FliJ is a small helical protein of the bacterial flagellar export apparatus. The target in this study was FliJ from Streptosporangiales, possibly a single domain of it, and the binder was a nanobody.

Target sequence: MNATLTVVRQLGQLSRELDKAVEELGKAELEAVDAEADYKVAYSKAFREAEGPVEDRKQIATAQTDDLFRVWGKAVAVVRLQREHIKALHARIDVGRTIQSTARAEMALAGSGVTP

Starting nanobody: QVQLQESGGGLVQAGGSLRLSCAASGRDVILIYTGWFRQAPGKEREFVATIRLVSGITYYTDSVKGRFTISRDNAKNTVYLQMNSLKPDDTAVYYCAASNPYLFDVEDPDGYDYWGQGTQVTVSS

Computed backbone of the complex, before any changes:
Amino acid sequence: MNATLTVVRQLGQLSRELDKAVEELGKAELEAVDAEADYKVAYSKAFREAEGPVEDRKQIATAQTDDLFRVWGKAVAVVRLQREHIKALHARIDVGRTIQSTARAEMALAGSGVTP
Amino acid sequence: QVQLQESGGGLVQAGGSLRLSCAASGRDVILIYTGWFRQAPGKEREFVATIRLVSGITYYTDSVKGRFTISRDNAKNTVYLQMNSLKPDDTAVYYCAASNPYLFDVEDPDGYDYWGQGTQVTVSS
């Protein structure tokens, strides 16, 4: 009885955590899109404004936009981490459902007089 | 490291206009957003507007849409807030704020790492 009530409470909390994690994933995905656009716009500008042979201009643009490239890379990493967090929440919910289903089956057997 | 200096505040009649400026100095840190928050007496600091500096994408709180315009001049490291059709309810101290990377909620003041000292805007009726 106490274990079943604890699981019901935990499932409610996990459901709210999952809702929040989905919202946070959406924000992280939008930031990753914006960070990619920032990098590509800045790189294109730096390349157009650079002088010299094409390979030298590529190196100049790369050096001038390294910070934005790293911002983009970290934003993508946050998306990946948030997706793994959501997977973990789903797994914990599945465990809770299994525990609850087992407890219902045990109660049904106890009520039928089969298991004393 | 990054310092923000606001200017352009003052007293104005209802229906009037003001233009706030926020100049950033200290170019050692990349800034992604620069925007404005305001705080009226007895109220919590609230979001007004922000701009993503590279792309120019803007966000506004609902009560200022159509009246306020945020813009930037990246060559001068300056962000502007043009405030038109001012109302007495716009009276507040206006703070410039700027963020490092990884800001996910542009309206959340906790996501902004650098703050100016504030400039008073008073709208009289």
């Amino acid at each position: 009885m106490n274990a079943t009530l604890t699981v019901v409470r935990q499932l409610g909390q996990l459901s709210r955590e999952l809702d929040k994690a989905v919202e946070e994933l959406g924000k992280a995905e939008l930031e990753a899109v914006d960070a990619e656009a920032d990098y590509k716009v800045a790189y294109s500008k730096a390349f157009r404004e650079a002088e010299g042979p094409v390979e030298d201009r590529k190196q100049i643009a790369t050096a001038q936009t390294d910070d934005l490239f790293r911002v983009w890379g970290k934003a993508v990493a946050v998306v990946r981490l948030q997706r793994e967090h959501i997977k973990a929440l789903h797994a914990r919910i599945d465990v809770g459902r299994t525990i609850q289903s087992t407890a219902r089956a045990e109660m049904a057997l106890a009520g039928s007089g089969v298991t004393p | 490291q990054v310092q923000l200096q606001e200017s352009g505040g003052g007293l104005v009649q209802a229906g009037g206009s003001l233009r706030l400026s926020c100049a950033a100095s200290g170019r050692d840190v990349i800034l992604i957003y620069t925007g404005w928050f305001r705080q009226a007496p007895g109220k919590e600091r609230e979001f007004v507007a922000t701009i993503r500096l590279v792309s120019g994408i803007t966000y506004y709180t609902d009560s200022v849409k159509g009246r306020f315009t945020i813009s930037r001049d990246n060559a001068k490291n300056t962000v502007y807030l043009q405030m038109n059709s001012l109302k007495p309810d716009d009276t507040a101290v206006y703070y410039c704020a700027a963020s490092n990377p990884y800001l996910f909620d542009v309206e959340d003041p906790d996501g902004y790492d650098y703050w100016g000292q504030g400039t008073q805007v008073t709208v009289s009726s």

The site spanned two helical stretches of the target, with residues numbered sequentially along each chain rather than by an antibody scheme. One stretch presented K27, the acidic E31, D34 and D38, and the nonpolar A28, A37 and V41. The other presented D67, L68, V71, K74 and A75. All structures and effects on binding described here were computed, not measured.

Each trial edited the parent sequence, meaning the best design up to that point.

## Trial 1: V54A/V106P

With V54A/V106P, binding was predicted to be poorer. The binder's V54, in CDR2, had rested against target D38 and L68, whereas V106 in CDR3 had no steady contact. The variant could not be placed reliably on the target. Alanine may have left a gap, or proline may have distorted CDR3. Neither edit was kept.

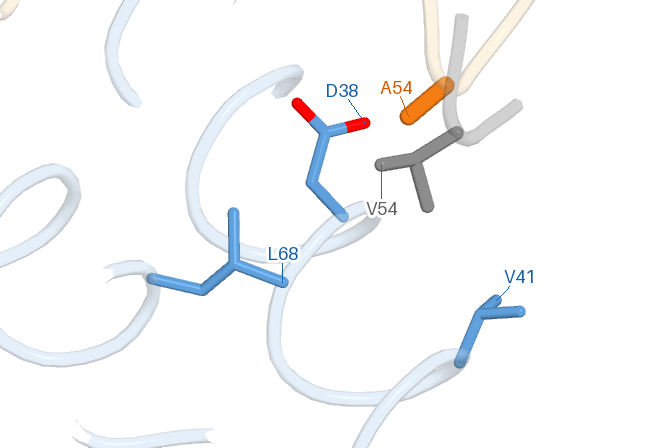
V54A near target D38, V41 and L68, with the old side chain gray, the new one orange and target residues blue. Here and below, any dashes link polar atoms that lie close in one sampled model; only those that persist from model to model count as bonds in the text.

## Trial 2: L53G/D108N

The L53G/D108N variant showed much poorer predicted binding and was discarded. Neither the binder's L53 (CDR2) nor its D108 (CDR3) had touched the target consistently, so direct contacts did not explain why the pose became uncertain. Glycine may have loosened the loop between two contacting residues, R52 and V54.

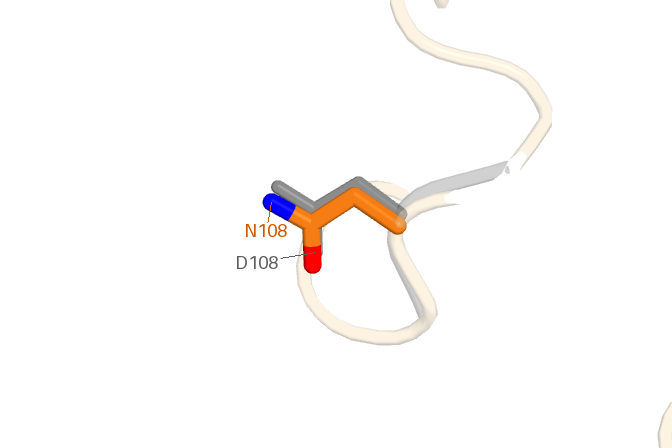
D108N laid onto the parent's pose, with no target residue close enough to draw.

## Trial 3: I30P/R52I

Per the model, I30P/R52I probably lowered affinity sharply. The binder's I30, in CDR1, had packed against target D67 and L68. Its R52, in CDR2, had formed salt bridges with target E31 and D38 and lain against D34. Isoleucine cannot pair with these acids, and proline restricts the backbone, so either could have caused the loss of a defined pose. The parent sequence stood.

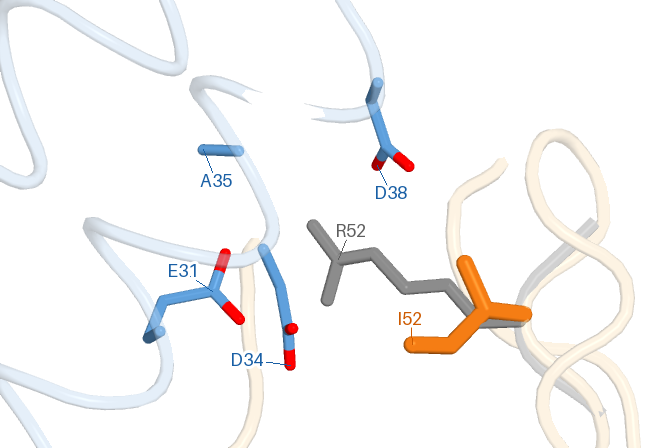
R52I laid onto the parent's pose, beside target E31, D34, A35 and D38.

## Trial 4: F104R/D105I

The binder bearing F104R/D105I was predicted to engage the target less tightly than the parent sequence. In CDR3, F104 had covered target K27 and A28, and D105 had formed a salt bridge with K27. No dependable pose emerged. Removing an acid and adding a base beside a target lysine plausibly turned attraction into repulsion, and the pair was dropped.

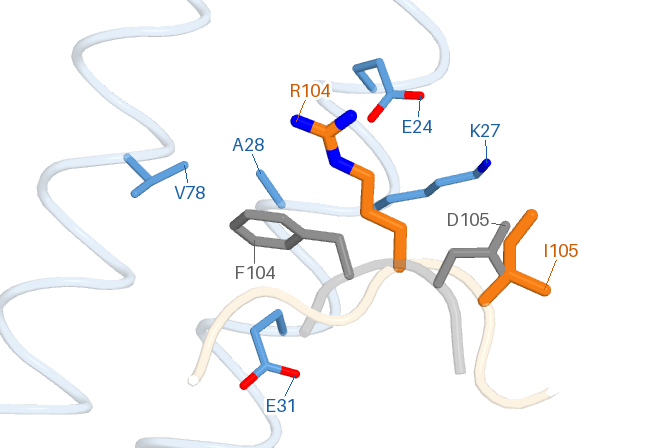
F104R/D105I with target E24, K27, A28, E31 and V78.

## Trial 5: Y33K/I57G

Once Y33K/I57G was introduced, the modelled binder held the target far more loosely. Its Y33 (CDR1) had only grazed target E31 and D34, and its I57 (CDR2) had grazed D34. Such light contacts hardly accounted for the unresolved pose, although the tyrosine may have supported neighboring loops and glycine may have added flexibility. Both edits were set aside.

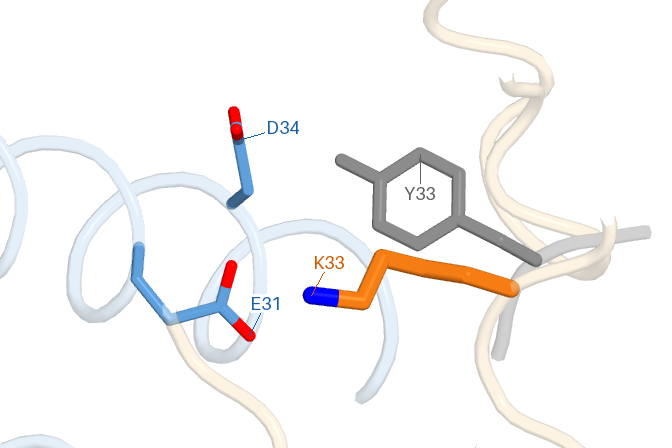
Y33K beside target E31 and D34.

## Trial 6: I30V/R52D

With I30V/R52D applied, predicted binding was greatly reduced, and no convincing pose remained. Valine merely shortened the binder side chain that had met target D67 and L68. Aspartate, however, put a negative charge where R52 had bridged target E31 and D38, making it the likelier cause. The variant was rejected.

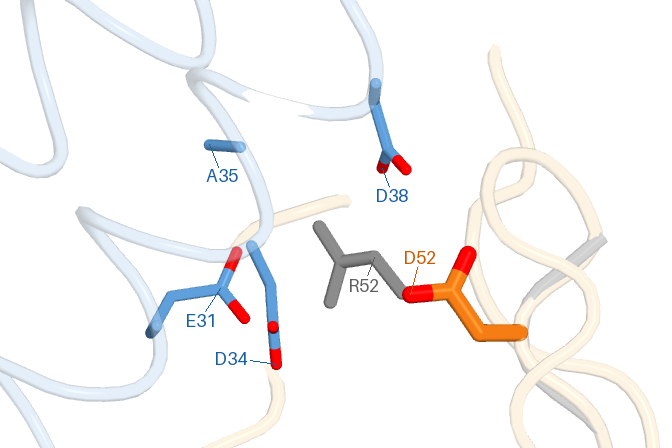
R52D laid onto the parent's pose, beside target E31, D34, A35 and D38.

## Trial 7: I57K/D108N

When I57K/D108N was made, binding was expected to be better. Where the binder's I57 had skimmed target D34, K57 formed a salt bridge with it. N108, like D108, made no steady contact. Elsewhere, the binder's Y33 gained a hydrogen bond to target E31, and its D105 packed against target K27.

The new ion pair was the most direct explanation, although both edits made the binder more positive toward an acidic site. The acceptance of D108N here also cast suspicion on L53G in trial 2. This variant became the parent sequence.

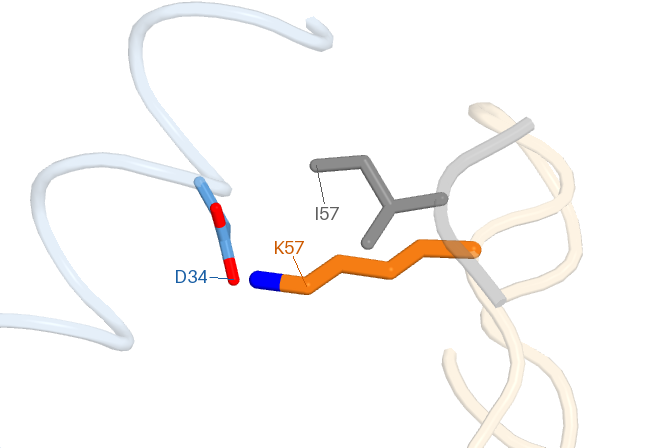
I57K beside target D34.

## Trial 8: Y33L/R52H

The Y33L/R52H variant showed far poorer computed binding, without a trustworthy pose. Leucine lacked the hydroxyl with which the binder's Y33 had bonded to target E31. Histidine, shorter than arginine and mostly neutral, was unlikely to replace the salt bridges from R52 to target E31 and D38. The two effects could not be separated, and neither edit was retained.

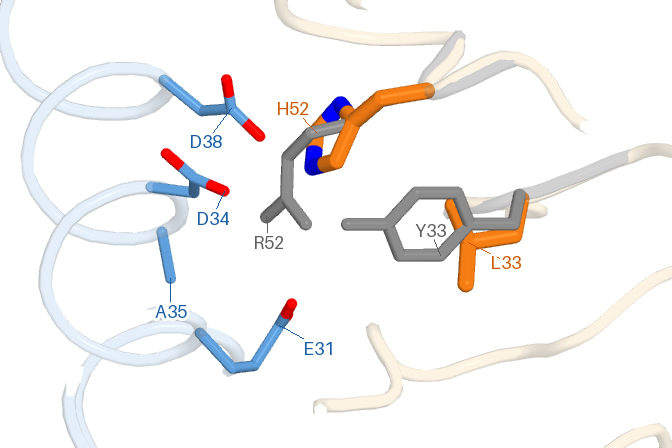
Y33L/R52H laid onto the parent's pose, near target E31, D34, A35 and D38.

## Trial 9: S55T/F104L

According to the model, S55T/F104L probably boosted affinity. In the binder's CDR2, S55 had only brushed target D38, whereas T55 packed against A37 and D38, presumably helped by its extra methyl group. In CDR3, F104 had reached target K27, A28, E31 and V78, while the smaller L104 kept K27 and E31.

The binder's Y102 also gained contact with target A75. Meanwhile, its I32 left target V71, its Y33 lost the hydrogen bond to E31, and its D105 stopped packing on K27, suggesting that these contacts were dispensable. Both edits passed into the parent sequence.

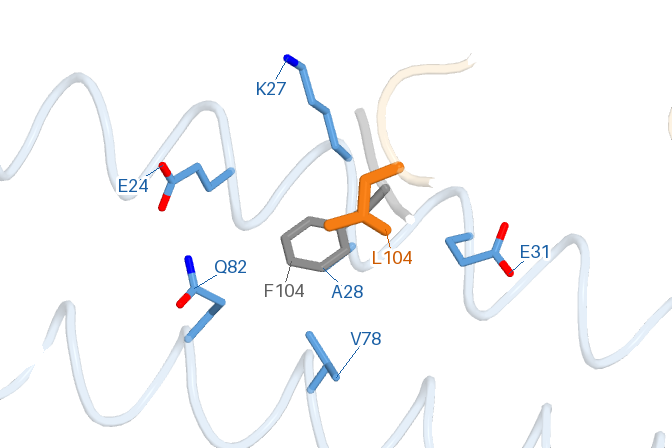
F104L among target E24, K27, A28, E31, V78 and Q82.

## Trial 10: I30K/L103H

The binder bearing I30K/L103H was predicted to engage the target much less tightly than the parent sequence. Its I30 had touched target D67, and K30 touched both D67 and L68, though without a salt bridge. In CDR3, H103 grazed target E31 just as L103 had. The contacts left the decline unexplained, but replacing hydrophobic loop residues with polar ones may have carried a cost. The edits were not kept.

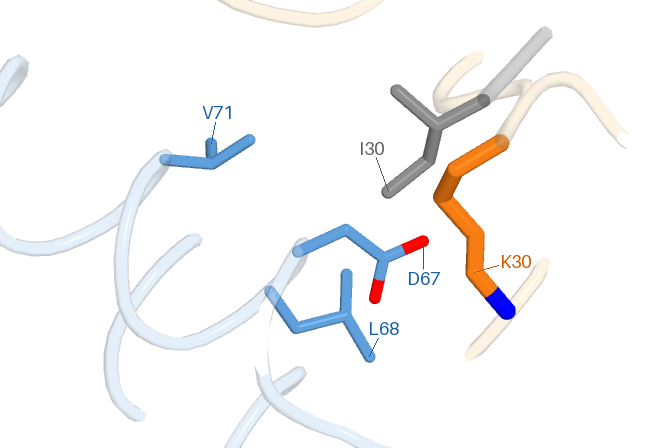
I30K beside target D67, L68 and V71.

## Trial 11: V54N/D105Q

Once V54N/D105Q was in place, the modelled binder held the target much more loosely. Its V54 had nestled against target D38, V41 and L68, a partly nonpolar patch that would offer asparagine little compensation for shedding water. Glutamine also removed the charge with which the binder's D105 had paired with target K27. The pose became uncertain, and the parent sequence was unchanged.

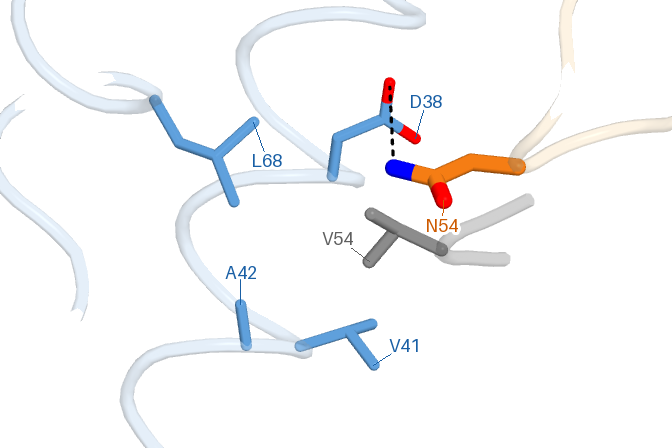
V54N with target D38, V41, A42 and L68.

## Trial 12: R52K/Y102D

With R52K/Y102D applied, computed binding was strongly reduced, and the binder had no settled placement. Its R52 had been bridging target E31, D34 and D38. Lysine kept the charge but lacked the broad guanidinium group that can engage several carboxylates together. In CDR3, aspartate removed the ring with which Y102 had covered target K74 and A75. Either change could have been responsible, and both were discarded.

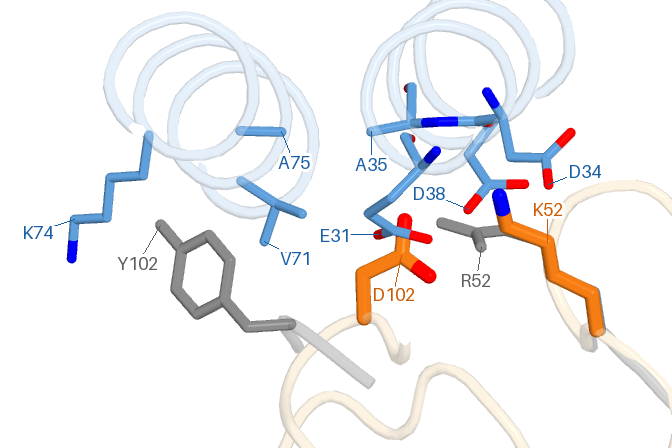
R52K/Y102D laid onto the parent's pose, with target E31, D34, A35, D38, V71, K74 and A75.

## Trial 13: I30F/I32L

When the binder carried I30F/I32L, binding was predicted to be much poorer. In CDR1, F30 extended the contact of I30 from target D67 to L68 and V71. L32 packed on target V71, whereas I32 had only skimmed D38. The binder's Y59 also gained a hydrogen bond to target D34.

In CDR3, however, P101, Y102 and L104 lost their contacts with target V71, K74 and K27, respectively. The reshaped CDR1 seemed to have gained ground at the expense of CDR3. The pair was not carried forward.

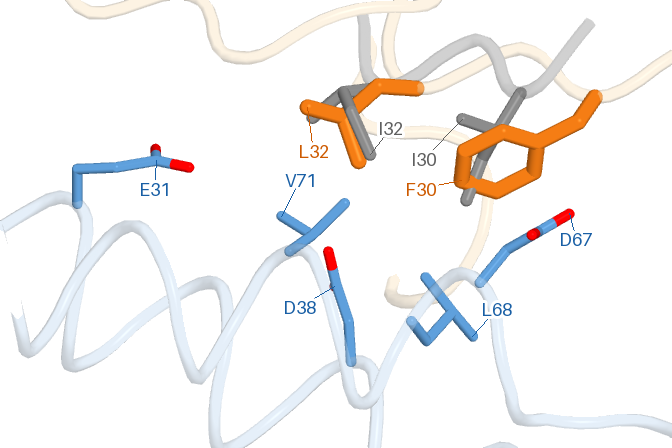
I30F/I32L with target E31, D38, D67, L68 and V71.

## Trial 14: T55I/Y102L

The T55I/Y102L variant showed better predicted binding. The binder's I55 retained the contacts of T55 with target A37 and D38 and added D34 and V41. Its L102 packed against target K74 and A75 as Y102 had, so an aromatic ring appeared unnecessary there. Broader hydrophobic coverage at position 55 was a plausible source of the gain, though it was not tested alone. This variant became the parent sequence.

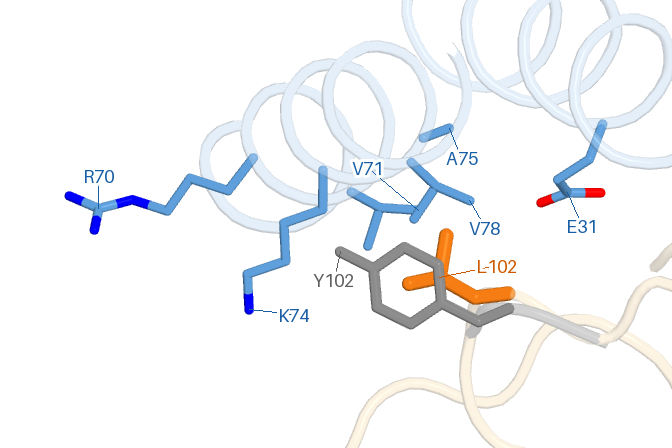
Y102L among target E31, R70, V71, K74, A75 and V78.

## Trial 15: R52F/L104F

Per the model, R52F/L104F probably lowered affinity severely, and no reliable pose was found. The binder's L104 had lain against target K27, A28 and E31, where phenylalanine had fitted in earlier parents. Suspicion therefore fell on R52F, which replaced the salt bridges to target E31 and D38 with an uncharged ring. Neither edit was adopted.

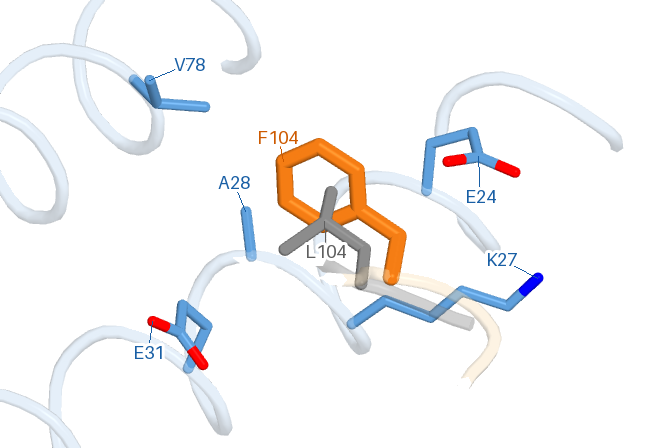
L104F laid onto the parent's pose, near target E24, K27, A28, E31 and V78.

## Trial 16: R52H/L102Y

The binder bearing R52H/L102Y was expected to engage the target far less tightly than the parent sequence. Its pose was again indeterminate. Tyrosine at binder position 102 had previously covered target K74 and A75 much as leucine did, so the loss of the R52 salt bridges to target E31 and D38 was the more probable cause. The variant was set aside.

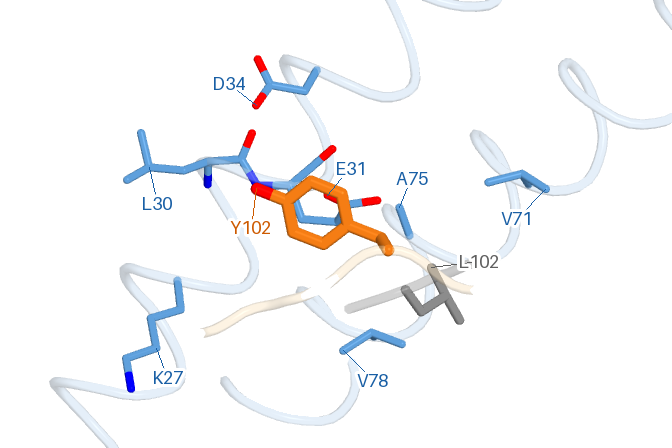
L102Y laid onto the parent's pose, with target K27, L30, E31, D34, V71, A75 and V78.

## Trial 17: V54I/L104F

Once V54I/L104F was introduced, the modelled binder held the target about as before. Its I54 added target L68 to the D38 and V41 contacts of V54, and its F104 added target V78 to K27, A28 and E31. However, the binder's I30 lost target L68 and its I55 lost V41, so the larger side chains appeared mainly to redistribute the packing. The tolerance of L104F further implicated R52F in trial 15. The parent sequence was retained.

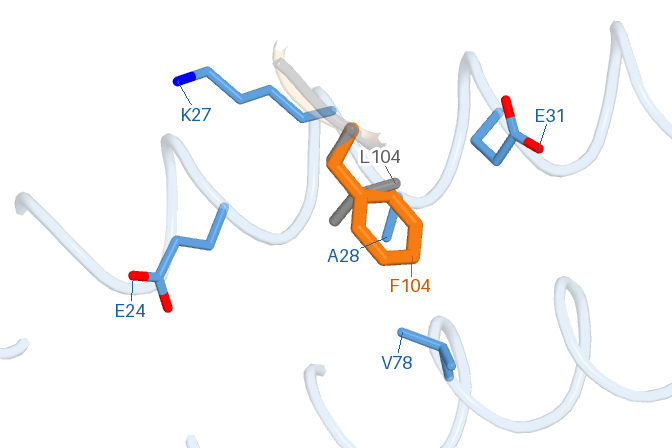
L104F among target E24, K27, A28, E31 and V78.

## What the target favored

The best design was that of trial 14, which differed from the start by S55I/I57K/Y102L/F104L/D108N. It had a confidently modelled interface and was predicted to bind far better than the starting nanobody.

Final nanobody: QVQLQESGGGLVQAGGSLRLSCAASGRDVILIYTGWFRQAPGKEREFVATIRLVIGKTYYTDSVKGRFTISRDNAKNTVYLQMNSLKPDDTAVYYCAASNPLLLDVENPDGYDYWGQGTQVTVSS

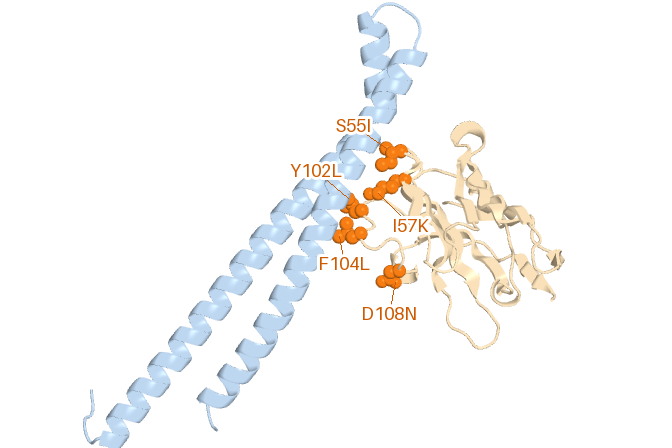
The final complex, with the target pale blue, the binder pale orange and the side chains that differ from the start shown as orange spheres.

The predictions favored positive charge from CDR2 against the target's acidic helix, with R52 bridging target E31 and D38, and K57 pairing with D34. Every variant that replaced R52, even with lysine, fared far worse, although each also carried a second edit.

Around these charges, they favored moderately sized nonpolar side chains. The binder's V54 met target D38 and V41, and its I55 spread from D34 to V41. On the other helical stretch, the binder's I30 covered target D67 and L68, P101 covered V71, and L102 covered K74 and A75. Binder position 104 accepted leucine or phenylalanine against target K27, A28 and E31.

As edits came in pairs, the cautions were less certain. The predictions argued against replacing R52, putting glycine or proline into the loops, substituting polar or charged residues at the binder's hydrophobic contacts, and adding CDR1 bulk that displaced CDR3 from the target.